Q: What is the target, and where does the binder sit?

A: It is damage-inducible protein CinA from Pseudomonadota, possibly just one domain. A nanobody sits on a patch of strand, helix and loops. All structures and changes in binding here are predictions, not measurements.

Q: The target sequence is MSSHLNLTLAAKNLGHFLNTTHMRLVTAESCTGGWLGQCITDISGSSAWYDRGFITYSNAAKTDMLQVQAETIERFGAVSAEVARQMTQGALQNSLADYAIAITGVAGPTGGTTEKPVGTVYIAWQKRTQLAHVTLEYFIGNRQEIRQQAVYTALNLIPAELSAIKSA

The starting nanobody is QVQLQESGGGLVQAGGSLRLSCAASGSFFSILASGWYRQAPGKEREFVAGISRSGIITYADSVKGRFTISRDNDTVYLQMNSLKPEDTAVYYCAAIAPPPSNPDEVGMYWGQGTQVTVSS

The predicted pose of the binder on its target:
Amino acid sequence: MSSHLNLTLAAKNLGHFLNTTHMRLVTAESCTGGWLGQCITDISGSSAWYDRGFITYSNAAKTDMLQVQAETIERFGAVSAEVARQMTQGALQNSLADYAIAITGVAGPTGGTTEKPVGTVYIAWQKRTQLAHVTLEYFIGNRQEIRQQAVYTALNLIPAELSAIKSA
Amino acid sequence: QVQLQESGGGLVQAGGSLRLSCAASGSFFSILASGWYRQAPGKEREFVAGISRSGIITYADSVKGRFTISRDNDTVYLQMNSLKPEDTAVYYCAAIAPPPSNPDEVGMYWGQGTQVTVSS
């Protein structure tokens, strides 16, 4: 089993889900630097289902823009499930969206540790009024391949859950 | 501790094909990602291809369309077609896995490398 990374198709599928459920999306990106939002806004008509994106590249930006607690960053690091959850919560609180997707990770080539090597990426998604879900991914590649895989994974999270329920 | 062993390297003429294999052995819970890197003399090691646990595959631009990564259980393969002299390098298998002593830790593990030489 293998797949080609088709970011445009993934973004179109996400938009189809959000349009048919009348939901709006907010994104919060760290290591992907706005690439997720770029893929989304490449889709004609995306203003009907995409509200806004936050690029919280620094720790201070996560705190200032999304109210990620500095204490959480200190305890768990910026690349953590705890920070990813706070990023989606903050994105929802600072937007009109019904869903949030957040990405934080180590794109490299530096910044990895033995616990979180280069390629470690947390991706969270959250429906407003619900608890966030977080997936931990490990990607091999250089900086751009890691970021691309993270964006691809993020675009597919919400549609994949709905598809699993309907089994088609 | 994961141990990685590459095989399948050798000498081939330009335009030819080779298939590399990398078998994982030793004590480990699971391979979280696998891939291939290469290093030509006097150059830095570079990414070639990777596959995640969920099956997401990525290639370096220089090999896209010519190389195919695949996986069967704990063995990862690299099918190399339309080989060029520029593909000459030592090819290293890489994997991300937790050590058996602490599943909360994660490491990157490397094979010893296999030489691929493409003659013009």

Both are numbered sequentially, without antibody numbering, and the parent is the best design so far. What does the nanobody's Val106Ile do?

A: Val106, in CDR3, packs against target Pro117 and Tyr138 and shares a backbone hydrogen bond with Thr114. The mutant is predicted to boost binding and becomes the parent. Isoleucine keeps these contacts, perhaps filling the space better, while binder Arg53 and Ser54 gain hydrogen bonds to target Tyr138 and Glu137, respectively.

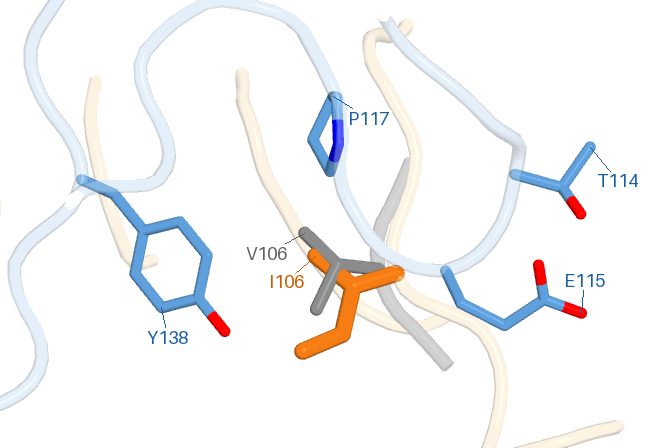
Val106Ile near Thr114, Pro117 and Tyr138, with the old side chain gray, the new one orange and target residues blue. Each close-up shows one of several predicted models, with close polar atoms joined by dashes; the discussion ignores those that don't recur across predictions.

Q: What about Arg53Lys+Ile96Arg?

A: Arg53, in CDR2, hydrogen-bonds along target Leu136 to Tyr138; Ile96, in CDR3, lies against Tyr138 and Ile140. Predicted binding is essentially unchanged, so the parent stays. Arg96 reaches target Pro117 and the Val118 backbone, but Lys53 only grazes Glu137, and binder Ala33 and Tyr37 lose their packing. Gains and losses may cancel.

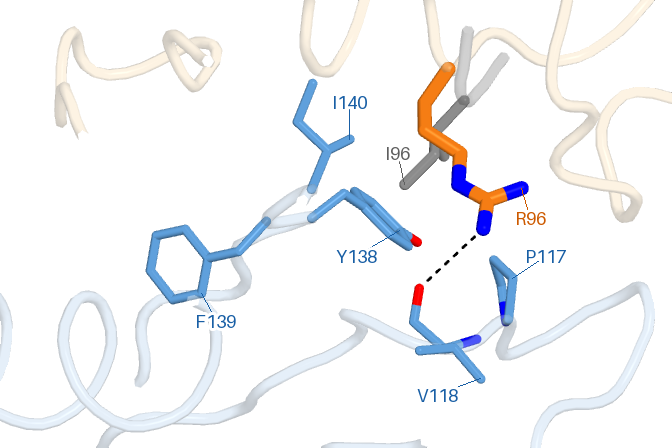
Ile96Arg near target Pro117, Val118, Tyr138 and Ile140.

Q: And Ile57Thr?

A: The backbone of Ile57, in CDR2, hydrogen-bonds to target Ser3. This substitution is predicted to diminish binding. Threonine merely brushes target Leu5, and binder Arg53 loses contacts with Leu136 and Tyr138, suggesting that the loop settles differently.

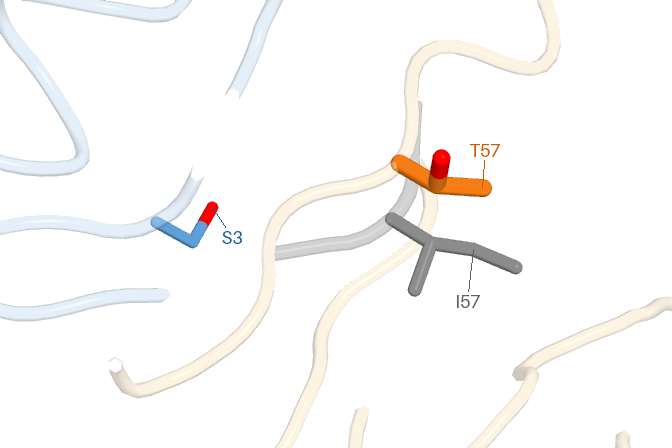
Ile57Thr near target Ser3.

Q: How does Leu32Met+Gly35Ala+Gly50Gln+Ile106Gln fare?

A: Leu32, in CDR1, and Ile106 both rest on target Tyr138, while the glycines skim Ile140. The combination is predicted to diminish binding. The nanobody docks differently: Met32 keeps Tyr138, Ala35 meets Ile140, Gln50 bonds to both residues' backbones, and Gln106 moves to target Pro109 and Val118. Added bulk or polarity may displace it.

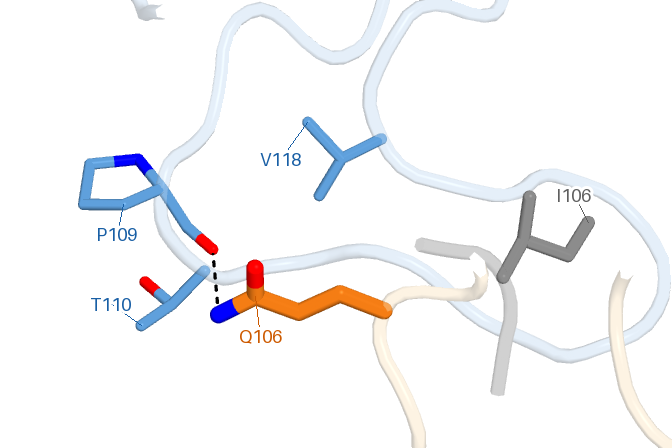
Ile106Gln near target Pro109, Thr110 and Val118, with the old binder laid onto the new pose.

Q: What of Gly35Asp+Ile57Leu+Thr58Asp+Tyr59Arg?

A: Gly35 skims target Ile140. In CDR2, Ile57 bonds to target Ser3, Thr58 touches Glu145 and bonds to Gln149, and Tyr59 rests on Ser2. Together they are predicted to diminish binding sharply, with no reliable pose. Aspartates beside hydrophobic Ile140 and acidic Glu145 are plausible causes.

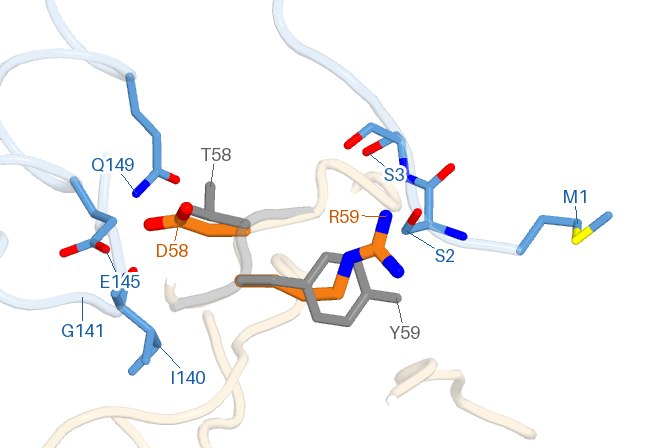
Thr58Asp+Tyr59Arg on the earlier design's pose, near target Ser2, Glu145 and Gln149.

Q: And Ala33Arg+Ser52Ala+Thr58Met+Ile106Pro?

A: Ala33, in CDR1, sits against target Tyr138 and Ile140, and Ser52, in CDR2, against Phe139; Thr58 and Ile106 hydrogen-bond to target Gln149 and Thr114. This set is predicted to diminish binding greatly, leaving the docking uncertain. Arginine may crowd the strand, and proline cannot donate a backbone hydrogen bond, but neither is isolated.

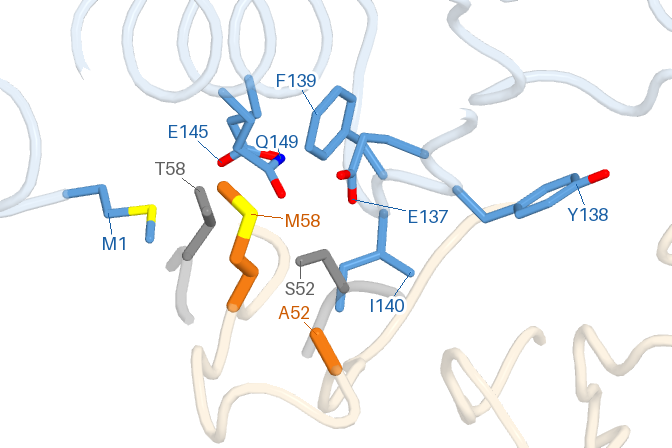
Thr58Met+Ser52Ala near target Phe139, Glu145 and Gln149.

Q: What happens with Tyr59Arg+Ile96Met?

A: Tyr59 touches target Ser2, and Ile96 touches Tyr138 and Ile140. The pair is predicted to diminish binding. Met96 keeps both partners and Arg59 bonds to target His4, but binder Arg53 loses its backbone bond to Tyr138, which may contribute.

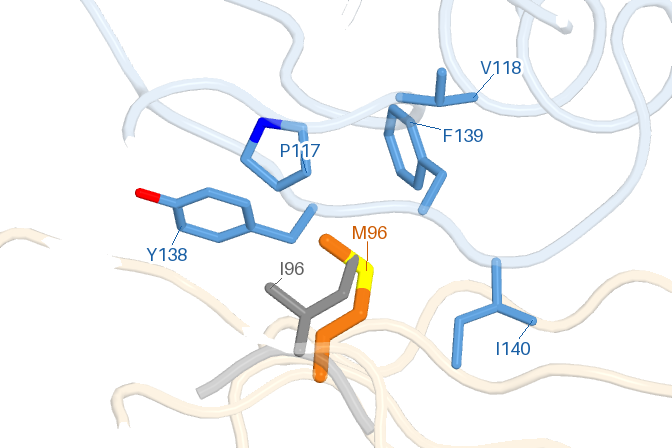
Ile96Met near target Tyr138 and Ile140.

Q: And Ser54Tyr?

A: Ser54, in CDR2, hydrogen-bonds to target Glu137 through both side chain and backbone. Tyrosine is predicted to diminish binding. It only leans on Glu137, and binder Arg53 also loses bonds to the strand. A ring seems a poor replacement for polar contact with this acid.

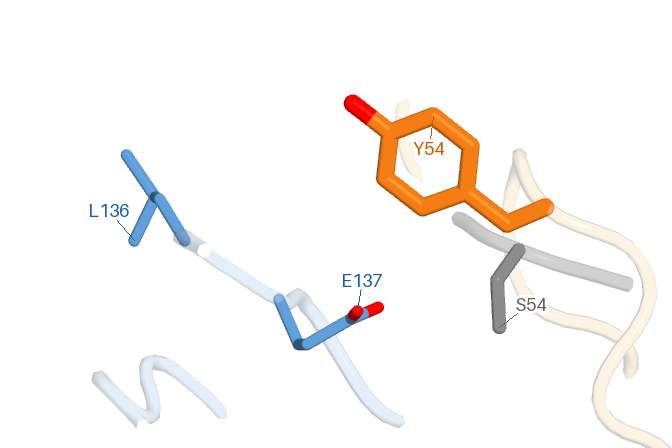
Ser54Tyr near target Leu136 and Glu137.

Q: What about Ile57Thr+Glu105Asp?

A: Ile57 bonds to target Ser3, and Glu105, in CDR3, grazes Thr114. This mutant is predicted to diminish binding steeply. Thr57 again loses its bond, while Asp105 still grazes Thr114. The contacts do not explain why it fares worse than Ile57Thr alone.

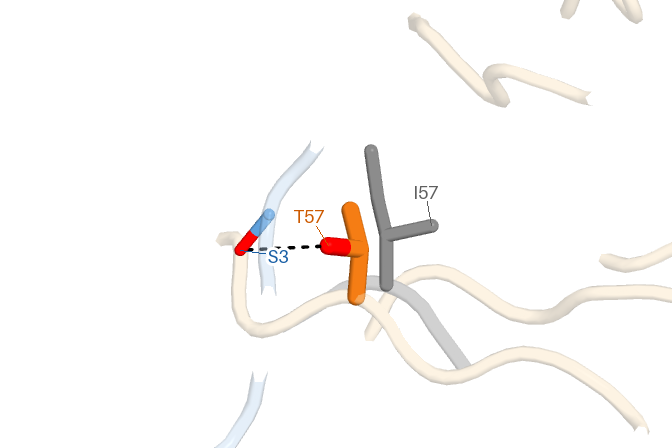
Ile57Thr near target Ser3.

Q: How about Leu32Trp+Ala33Trp?

A: Both original residues touch target Tyr138, and Ala33 also meets Ile140. The tryptophans are predicted to diminish binding severely, and no dependable pose emerges. There is probably too little room for both rings.

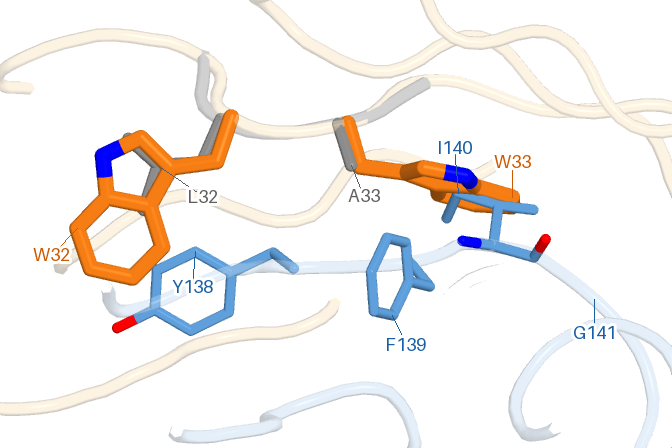
Leu32Trp+Ala33Trp on the earlier design's pose, near target Tyr138 and Ile140.

Q: And Asp104Arg?

A: Asp104, in CDR3, has no lasting target contact. Reversing its charge leaves predicted binding about level, and the parent stays. Arginine only brushes target Thr114 and Glu115, apparently too loosely for charge attraction to matter.

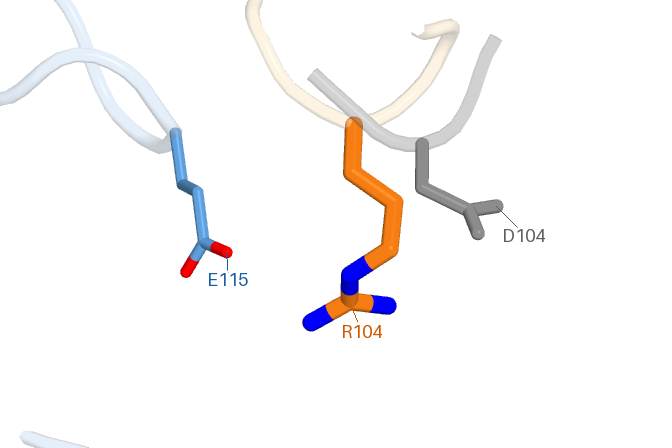
Asp104Arg near target Glu115.

Q: What does Ser54Arg+Ile56Val+Ile57Thr+Asp104Arg do?

A: Ser54 bonds to target Glu137, Ile56 in CDR2 packs against Leu5, Gln149 and Tyr152, Ile57 bonds to Ser3, and Asp104 is free. The mutant is predicted to boost binding, and all four substitutions carry forward. Arg54 forms a salt bridge with target Glu137 and a hydrogen bond to Thr135. Val56 keeps its partners, Thr57 and Arg104 make only glancing contact, and binder Arg53 loses Leu136 and Tyr138. The salt bridge may outweigh the losses, though it is not tested separately.

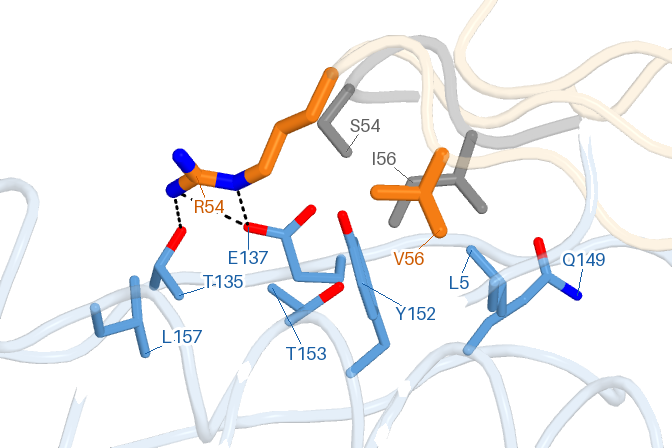
Ile56Val+Ser54Arg near target Leu5, Thr135, Glu137, Gln149 and Tyr152.

Q: And Val56Ser+Tyr59His?

A: Val56 nestles against target Leu5, Gln149 and Tyr152; Tyr59 now skims Ser3 and Glu145. These substitutions are predicted to diminish binding markedly. Both new residues make only faint contact, although binder Tyr37 gains a bond to target Gly141. Serine is probably too small and polar for this patch.

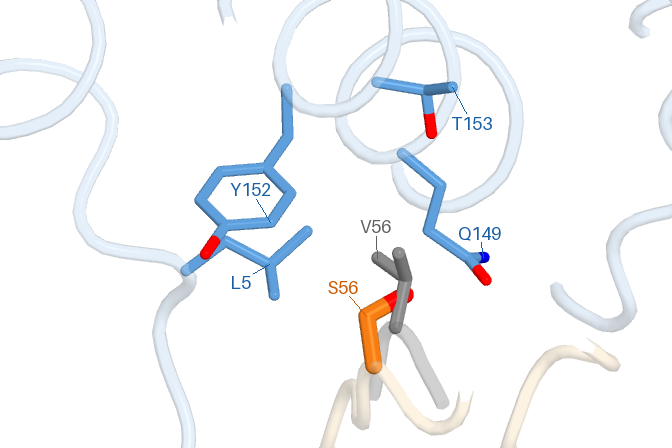
Val56Ser near target Leu5, Gln149 and Tyr152.

Q: What about Phe28Thr+Ile96Arg?

A: Phe28, in CDR1, has no stable contact, while Ile96 touches target Tyr138 and Ile140. The pair is predicted to boost binding and becomes the parent. Thr28 stays off the target. Arg96 packs against target Pro117 and Ile140 and hydrogen-bonds to the Val118 backbone. Its long chain and polar tip may suit this spot, but its earlier pairing with Lys53 was neutral, so context or Thr28 may matter.

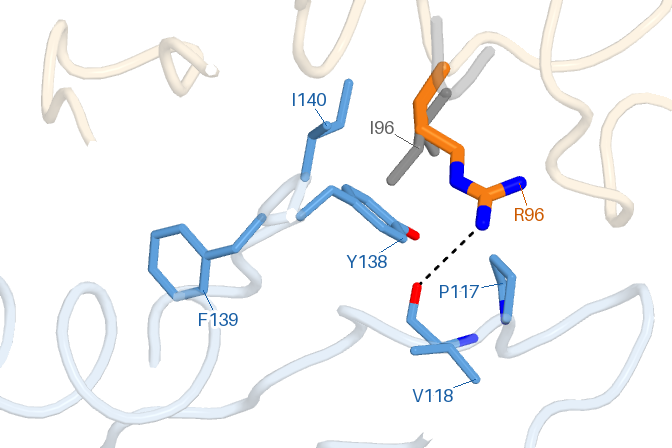
Ile96Arg near target Pro117, Val118 and Ile140.

Q: And Arg96Trp?

A: Arg96 spans target Pro117, Val118 and Ile140. Tryptophan is predicted to diminish binding drastically, with no trustworthy pose. A broad, rigid ring probably cannot fit where slimmer chains do.

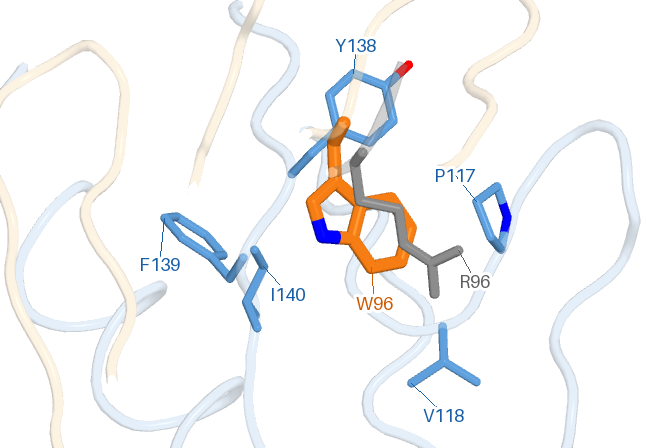
Arg96Trp near target Pro117, Val118 and Ile140.

Q: How does Ala33Arg+Arg54Tyr fare?

A: Ala33 lies against target Tyr138 and Ile140, and Arg54 pairs with Glu137. This mutant is predicted to diminish binding heavily, and its placement is uncertain. Crowding at 33 and loss of the salt bridge could both contribute.

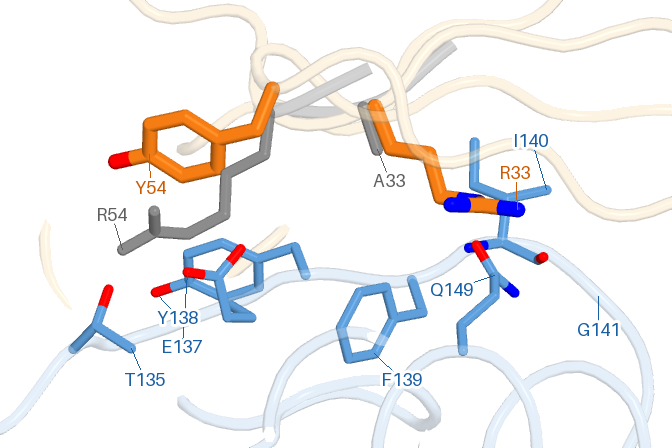
Arg54Tyr+Ala33Arg on the earlier design's pose, near target Glu137, Tyr138 and Ile140.

Q: What of Gly35Ile+Ser52Gln?

A: Gly35 skims target Ile140, and Ser52 touches Phe139. Predicted binding holds roughly steady, so the parent stays. The pose shifts: Ile35 makes only light contact, Gln52 adds a bond to target Glu137, and binder Leu32 and Arg53 gain contacts along the strand. Framework Tyr37 and Phe47 lose some packing, which may offset this.

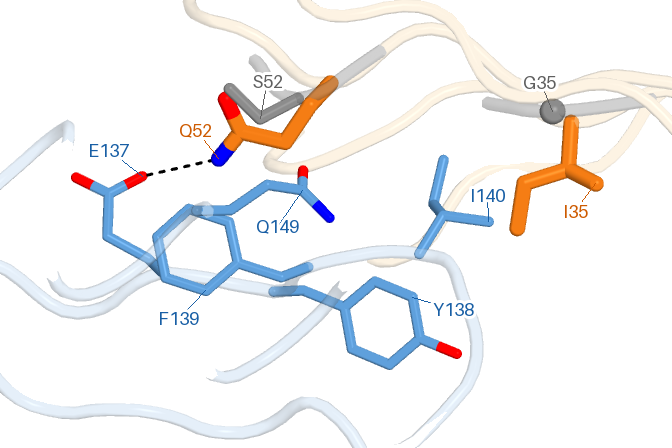
Ser52Gln+Gly35Ile near target Glu137, Phe139 and Ile140.

Q: And Val56Ile+Glu105Arg?

A: Val56 touches target Leu5, Gln149 and Tyr152, and Glu105 now rests on Thr114. The combination is predicted to diminish binding substantially. Ile56 loses Leu5, while Arg105 bonds to Thr114 and binder Arg53 to target Leu136. These contacts do not explain so large a drop, especially as earlier parents carry Ile56.

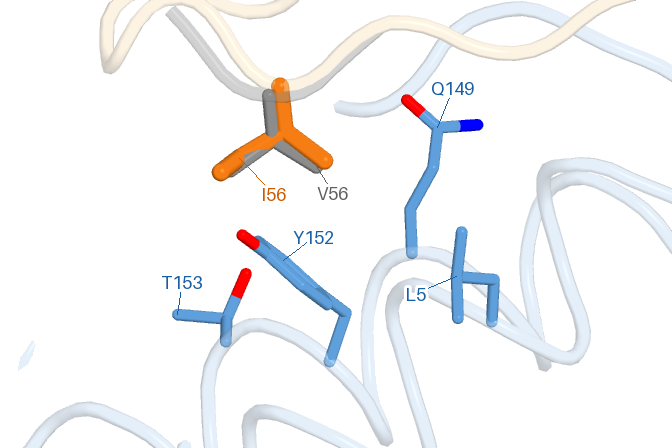
Val56Ile near target Leu5, Gln149 and Tyr152.

Q: Which design is best overall?

A: The one carrying Phe28Thr+Ser54Arg+Ile56Val+Ile57Thr+Ile96Arg+Asp104Arg+Val106Ile. Together these are predicted to boost binding greatly over the start, with a confidently modelled interface.

Its sequence is QVQLQESGGGLVQAGGSLRLSCAASGSTFSILASGWYRQAPGKEREFVAGISRRGVTTYADSVKGRFTISRDNDTVYLQMNSLKPEDTAVYYCAARAPPPSNPREIGMYWGQGTQVTVSS

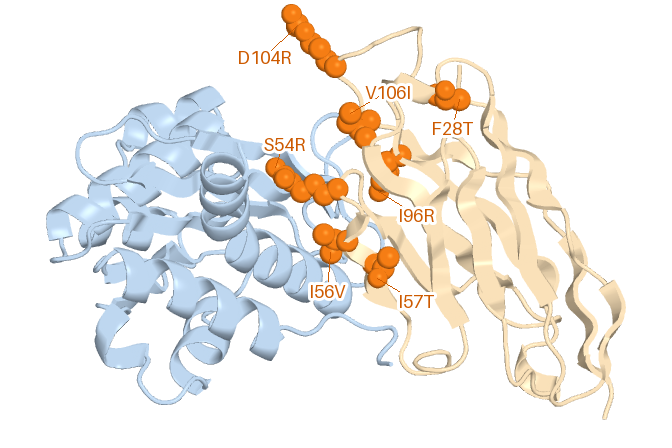
The final complex, with the target pale blue, the binder pale orange and side chains that differ from the start as orange spheres.

Q: What does this target want from a binder?

A: The predictions favor hydrophobic cover for target Tyr138 and Ile140, supplied by binder Leu32, a small Ala33, Tyr37, Phe47, Ile106 and Met108. Ile106 also keeps a backbone bond to target Thr114. Around this core, they favor arginine at 54 for target Glu137 and at 96 for the Val118 backbone, though both arrive with other substitutions. Against the target helix, they favor a branched hydrophobic residue at 56 and threonine at 58.

They disfavor tyrosine at 54 and tryptophan at 96. Bulky residues at 33, serine at 56, glutamine or proline at 106, and replacements for Thr58, Tyr59 or Glu105 also warrant caution, but their poor results come only from combined mutants.